The starting design was a nanobody set against a DUF4440 domain-containing protein from Achromobacter. Nothing was measured: all structures and effects on binding were predicted by a model.

Target: MDTPPPQALALLRELRSAFIQGDWTALRATFAHAQFSIKGSATTVESFQRFLHARRFVLTDLVLERVLDLRARDDALVLNGRYALIGQRGTQASRDGIICDATLSLARSGALWLVTSLHAVCPPERALWHNRPNAEAPIDFADASACDGLALASHGIVAGCPWR

Starting nanobody: QVQLVESGGGLVQAGDSLRLACAASGITFSIPSMGWFRQAPGKEREYIARIIMVEGTTYYADSVKGRYTISRDNAKNTAYLQMNSLKPEDTANYYCAAGSVLASRFSVESIAYWGQGTQVTVSS

Structure prediction before any mutation:
């Protein structure tokens, strides 16, 4: 099993941060030459932003709950993950979310890592638009130390570490 | 294969203006972001400005805000830095940089490509 390149992991971390912070300018530019789709919801980053806005949904967390598949090489990374998209709707005090399966592809071109595609499916039956229990924090994919056996055990995800 | 070539440096007097250009070549993909850093003698390399090439959105360090303007010609993969009201403190070697559009990746440690640098000297 190949260890993911540190620069590829850093790009995944920065992508998560951009979504959580709502950096739509950076996200649009990141996907300007990449494939992007969320089946049934958006075919561009712009339409995804509008989809969230129309629902008064402010994304506050993006949690990788389960790695479905991971392929890593020196010049490419493909991650198929099950994500919880967590946020707040309107003025509600409670948090809502939806479970999506997303495939994210990265490639190295020279010294630069680029996003080449993101494809996600967010079935309506997985929507958590009301309350989502948050008893344990899932693995933080952007944190390179997340595969530490002790840290993962405290989060209940030890058996699912894809890096080891 | 990617090369960044700076031009436009030189010797000017305080209060003058100067325009730097950085052309990227050897590219089989669109450069996401270009920007400028500078390094004065004995100092660490300092971020100045960046531009998102496809969108044209600009960002500036506080030290140059209001005096410098970054722009681009995306069709030519070229970024420009207009420097106005130059001060002796602006004397430095100016480096073009190319990297990610994501803010945390536009730092000295994370830049993918550097130019060779062009000297700007501002005399009193």
């Amino acid at each position: 099993m190949d260890t993911p390149p540190p620069q590829a992991l850093a790009l995944l971390r920065e992508l998560r941060s951009a979504f959580i912070q709502g950096d739509w300018t950076a996200l649009r530019a990141t996907f300007a030459h990449a494939q992007f789709s969320i089946k049934g919801s958006a075919t561009t980053v712009e339409s995804f932003q509008r989809f969230l806005h129309a629902r008064r949904f402010v994304l506050t967390d993006l949690v990788l709950e389960r790695v479905l598949d991971l392929r890593a090489r020196d010049d490419a990374l493909v991650l198929n993950g099950r994500y919880a998209l967590i946020g707040q709707r309107g003025t509600q005090a409670s948090r809502d979310g939806i479970i999506c399966d997303a495939t994210l592809s990265l490639a190295r071109s020279g010294a630069l890592w680029l996003v080449t595609s993101l494809h996600a499916v967010c079935p309506p039956e997985r929507a958590l638009w009301h309350n989502r229990p948050n008893a344990e924090a899932p693995i933080d994919f952007a944190d390179a130390s997340a595969c530490d056996g002790l840290a993962l055990a405290s989060h209940g995800i030890v058996a699912g570490c894809p890096w080891r | 294969q990617v090369q960044l070539v700076e031009s436009g440096g030189g010797l000017v007097q305080a209060g003058d203006s100067l325009r730097l250009a950085c052309a990227a070549s050897g590219i089989t993909f669109s450069i996401p972001s270009m920007g400028w850093f500078r390094q004065a003698p004995g100092k660490e390399r300092e971020y100045i400005a960046r531009i998102i090439m496809v969108e044209g959105t600009t960002y500036y360090a506080d030290s140059v805000k209001g005096r410098y303007t970054i722009s681009r010609d995306n069709a030519k993969n070229t970024a420009y830095l207009q420097m106005n009201s130059l001060k002796p403190e602006d004397t430095a070697n100016y480096y073009c940089a190319a990297g990610s559009v994501l803010a945390s990746r536009f730092s000295v440690e994370s830049i993918a490509y550097w130019g060779q640098g062009t000297q700007v000297t501002v005399s009193s």

Residues are numbered sequentially along each chain, not by an antibody scheme. The binder's CDR1 lay against target Ser109, Leu112, Leu114 and His33. CDR2 met the helix bearing target Thr25 and Ala29, where binder Glu55 formed a salt bridge with target Arg28. CDR3 touched that helix, the target's helical Glu14 and its loop around Ala111. Each variant was built on the best design so far, the baseline, and compared with it.

The first variant, I52V, shortened an isoleucine in CDR2 that only grazed target Thr25 and Ala29. With this mutation, the nanobody was predicted to bind far more loosely. No reliable pose emerged, and such faint original contacts did not explain so large a loss.

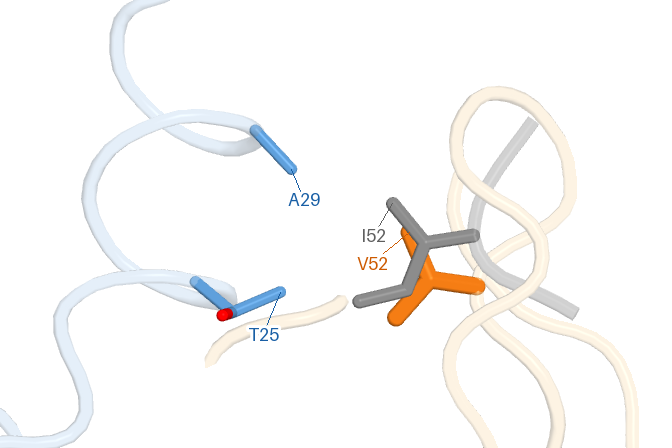
I52V beside target Thr25 and Ala29, with the old side chain gray, the new one orange and target residues blue. These views use one predicted model apiece and draw its polar contacts as dashes; a bond that most other predictions lack is treated as absent in the text.

The next variant combined I52L, at the same lightly touching position, with E55Y, which replaced the salt-bridge partner of target Arg28. For this pair, predicted binding suffered severely. The binder could not be placed with confidence. Losing the charge opposite the arginine was a plausible cause, but E55Y was never tried alone.

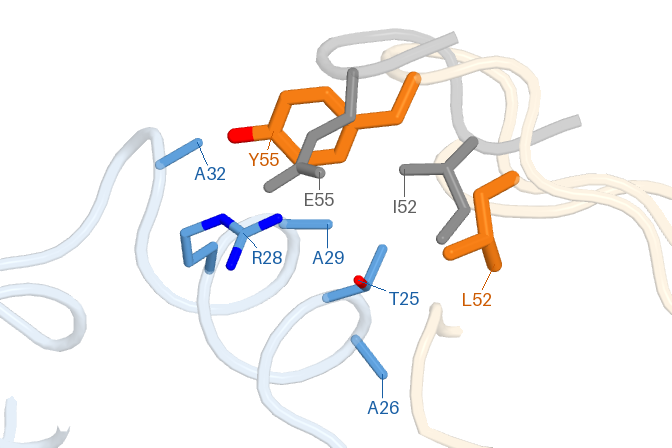
I52L and E55Y near target Thr25, Arg28 and Ala29.

I52L was then made by itself, moving the branch point of the side chain beside target Thr25 and Ala29. Its computed effect was to weaken binding. Leu52 brushed only Thr25, and binder Val54 lost its packing on target Ala29, suggesting that the two CDR2 side chains fitted poorly together.

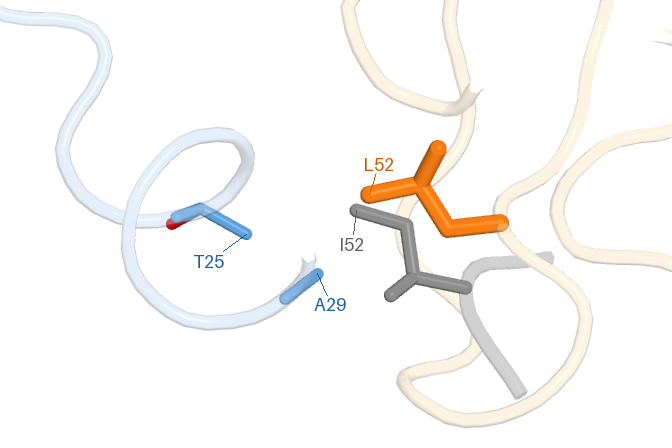
I52L beside target Thr25 and Ala29.

S30N and V101A came together. Binder Ser30 had rested on target His33, and binder Val101 on target Ala26, Ala29 and Thr30. The upshot was that predicted binding improved, and both mutations entered the baseline. Asn30 kept the histidine contact, Ala101 retained only Ala29, and binder Pro32 gained packing on target Leu114. A smaller residue against the helix may have let the binder settle better, though neither mutation could be credited separately.

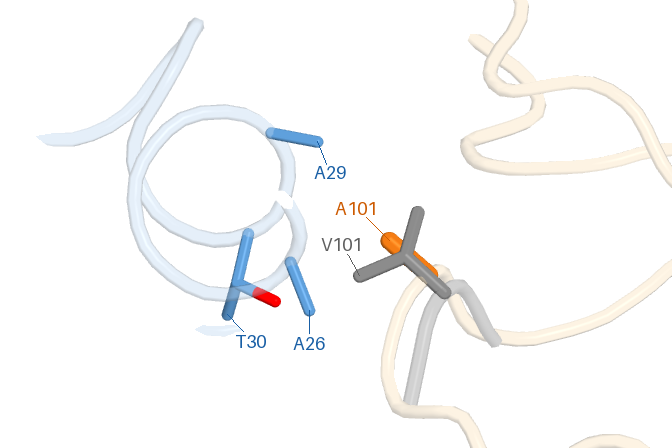
V101A against target Ala26, Ala29 and Thr30.

V54S put a small polar residue in place of a CDR2 valine that lay against target Ala29 and Ala32. This variant's modelled affinity appeared higher than the baseline's, and the mutation was kept. Ser54 merely skimmed both alanines, so this spot probably suited less bulk or more polarity.

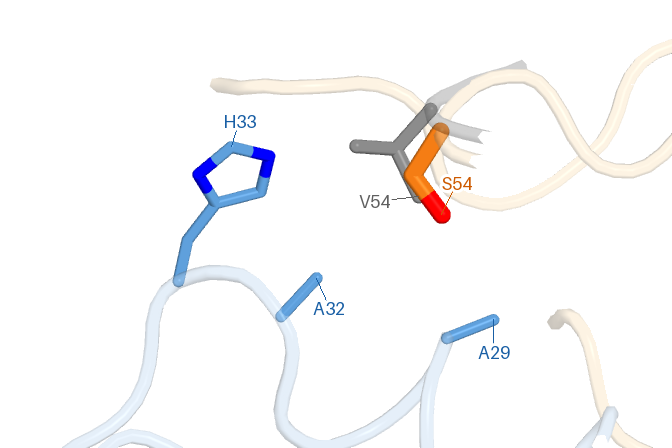
V54S near target Ala29, Ala32 and His33.

L102K introduced a positive charge where a CDR3 leucine nestled against target Glu14 and Leu15. So altered, the nanobody was expected to bind much more loosely. It had no dependable pose. Although lysine can pair with glutamate, the leucine's nonpolar packing apparently mattered more.

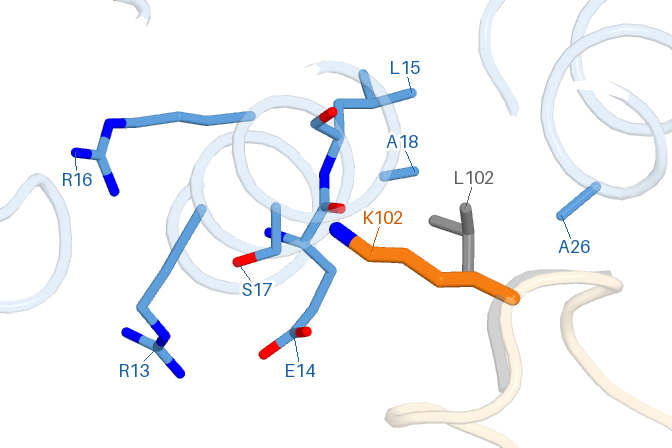
L102K laid onto the earlier design's pose, near target Glu14, Leu15 and Ala18.

S100N and A112H changed two CDR3 positions. Binder Ser100 had just reached target Leu112, while binder Ala112 sat against target Ala111 and Leu112. With these two mutations, computed binding suffered. Asn100 made a hydrogen bond to the backbone of target Trp113, and His112 made one to that of Ala111 while keeping the old packing. The added bonds did not explain the loss; perhaps they failed to repay the cost of stripping water from polar groups.

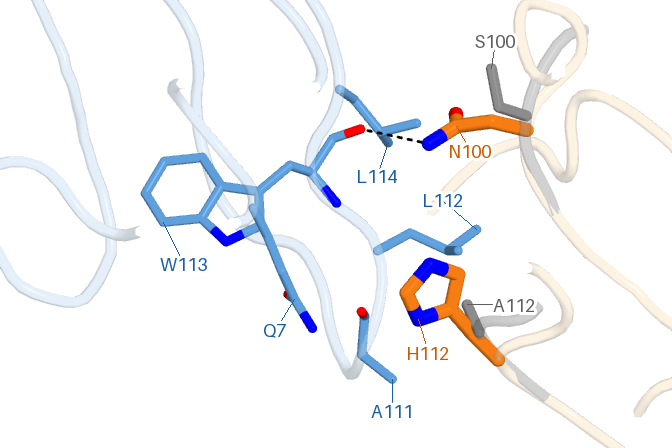
S100N and A112H near target Ala111, Leu112 and Trp113.

F29L exchanged the CDR1 aromatic ring that covered target Ser109, Leu112 and Leu114 for a smaller aliphatic group. What this did to predicted binding was weaken it. Leu29 made no lasting target contact, suggesting that it lacked the reach or flat face needed for these strand residues.

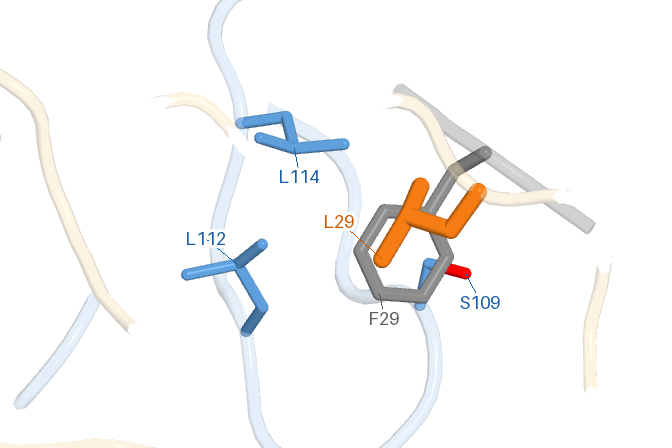
F29L beside target Ser109, Leu112 and Leu114.

S54I placed a branched hydrophobic side chain where the binder's serine lightly met target Ala29 and Ala32. The result was that modelled binding deteriorated. Ile54 packed against Ala29, but binder Glu55 lost its packing on target Arg28. Serine had now outperformed both valine and isoleucine, consistent with limited room here.

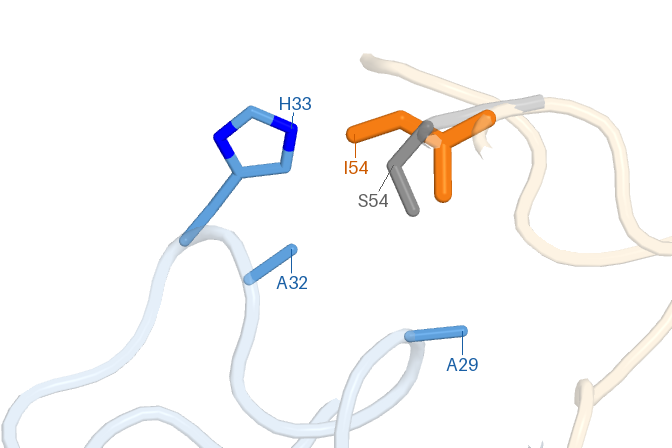
S54I near target Ala29, Ala32 and His33.

F29Y added a hydroxyl to the binder ring lying over target Ser109, Leu112 and Leu114. The variant's predicted affinity came out below the baseline's. Tyr29 kept all three contacts and hydrogen-bonded to the Ser109 backbone. Elsewhere, binder Leu102 gained contact with target Thr30, while binder Ser104 lost a hydrogen bond to target Glu14. Accommodating the hydroxyl may have shifted the binder unfavorably.

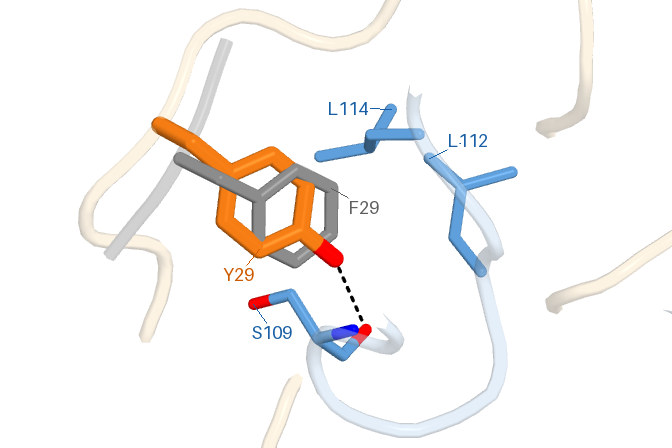
F29Y beside target Ser109, Leu112 and Leu114.

L102N substituted a polar amide of similar size for the binder leucine on target Glu14 and Leu15. This nanobody was predicted to hold the target far more loosely. Asn102 scarcely reached Glu14. Binder Tyr113 gained packing on target Leu112, but binder Pro32 lost it, and binder Ser104 lost its hydrogen bond. Together with the lysine result, this pointed to a need for hydrophobic character at position 102.

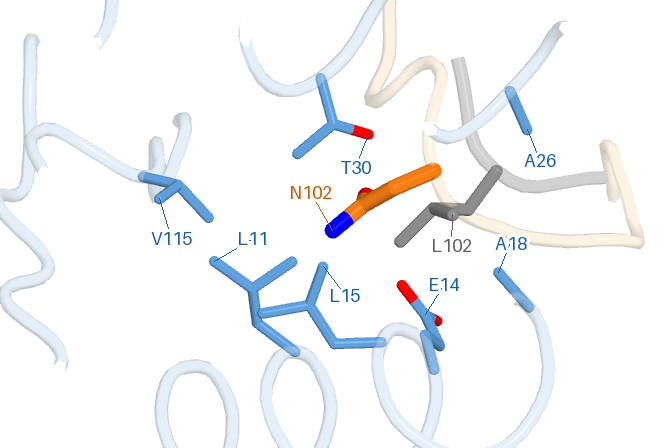
L102N near target Leu11, Glu14, Leu15 and Ala18.

I52L was tried again, on the baseline carrying S30N, V54S and V101A, where binder Ile52 still only grazed target Thr25 and Ala29. In this setting, computed binding improved, and the mutation was carried forward. Leu52 now packed against both residues. The smaller side chains at binder positions 54 and 101, which also faced Ala29, may have made room for it, although the enabling mutation was not isolated.

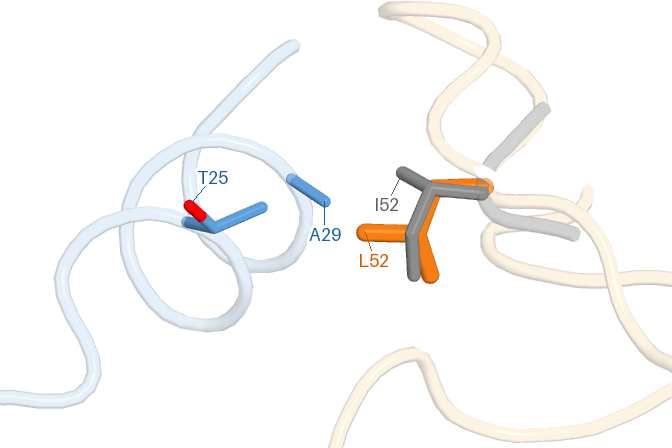
I52L next to target Thr25 and Ala29.

N30P and S33A altered CDR1, where binder Asn30 leaned on target His33 and binder Ser33 had no persistent target contact. Their effect was to leave predicted binding about as it was, and the baseline stood. Pro30 kept the histidine contact and Ala33 gained none, which probably explained the tie.

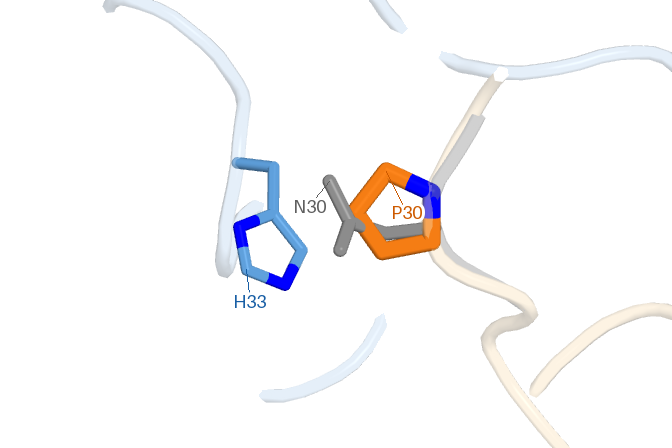
N30P beside target His33.

N30P alone replaced the binder asparagine on target His33 with a rigid ring. The finding was that modelled binding held roughly steady, so the proline was not adopted. It too rested on His33, implying that the amide was dispensable.

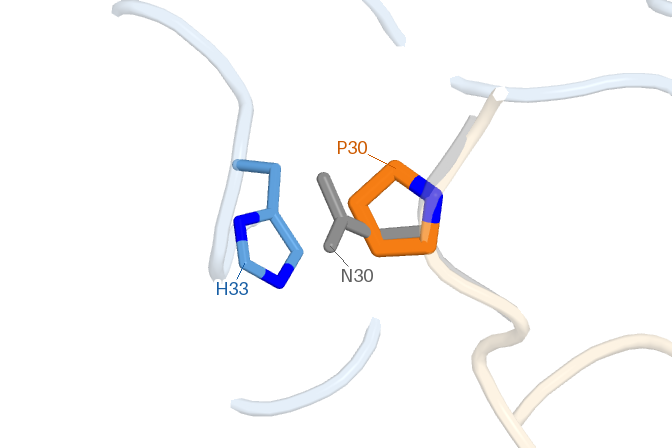
N30P against target His33.

N30P, opposite target His33, was next paired with R105S. Binder Arg105 had lain against target Glu14, close to the like charge of target Arg13. Predicted affinity seemed much the same as the baseline's, and neither mutation was kept. Pro30 stayed on the histidine, Ser105 only brushed Glu14, and binder Ser104 lost its hydrogen bond. Relief of repulsion may have offset the lost contacts, or neither may have mattered much.

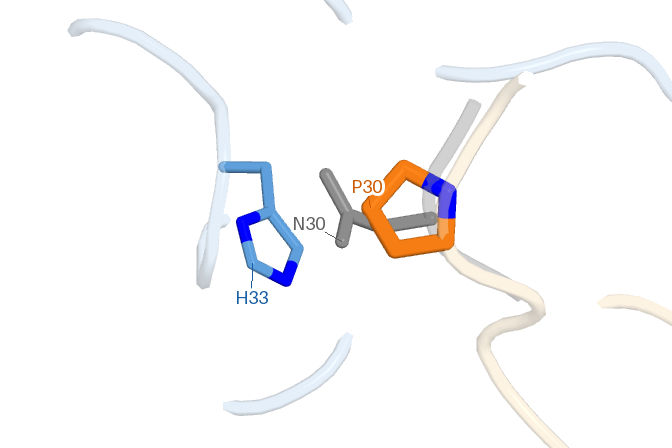
N30P with target His33.

Another variant joined N30P, at the same histidine contact, to F106W, which enlarged a CDR3 ring that had no stable contact with the target. As for this pair, computed binding was essentially unaffected, and the baseline remained. Pro30 again met target His33, while Trp106 found no regular partner, so its extra surface presumably went unused.

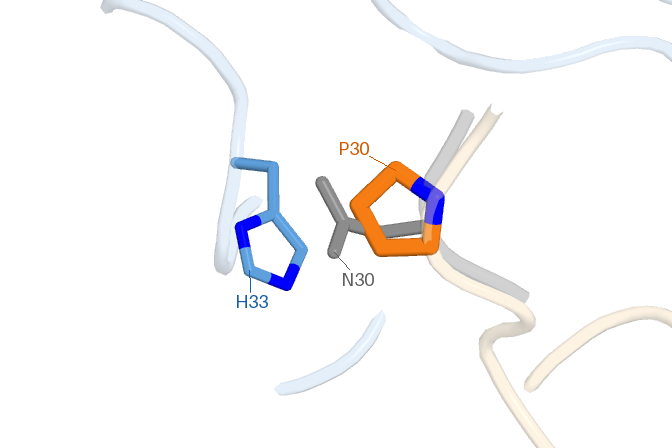
N30P next to target His33.

The best design overall carried S30N, I52L, V54S and V101A. Its interface was modelled with confidence, and it was predicted to bind far better than the starting nanobody.

Final nanobody: QVQLVESGGGLVQAGDSLRLACAASGITFNIPSMGWFRQAPGKEREYIARILMSEGTTYYADSVKGRYTISRDNAKNTAYLQMNSLKPEDTANYYCAAGSALASRFSVESIAYWGQGTQVTVSS

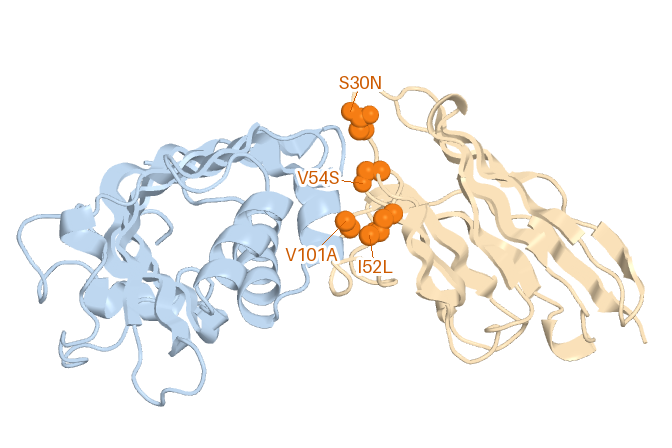
The final complex, with the target pale blue, the binder pale orange and side chains that differ from the start as orange spheres.

Against this target, the predictions favored two hydrophobic anchors on the binder: Phe29 over target Ser109, Leu112 and Leu114, and Leu102 against the helix at target Glu14. They disfavored leucine or tyrosine at the first and, strongly, lysine or asparagine at the second. Around target Ala29 they favored a small serine at binder position 54, and leucine at 52 only once Ser54, Ala101 and Asn30 were present. Position 30 accepted proline about as well as asparagine.

The favored design also retained the salt bridge from binder Glu55 to target Arg28 and the hydrogen bonds from binder Tyr113 to the backbone of target Ser109 and Ala111, though neither residue was tested alone. Extra hydrogen bonds near that target loop came with weaker predicted binding, so the predictions favored preserving the anchors and adjusting the fit along the Ala29 helix over adding polar contacts.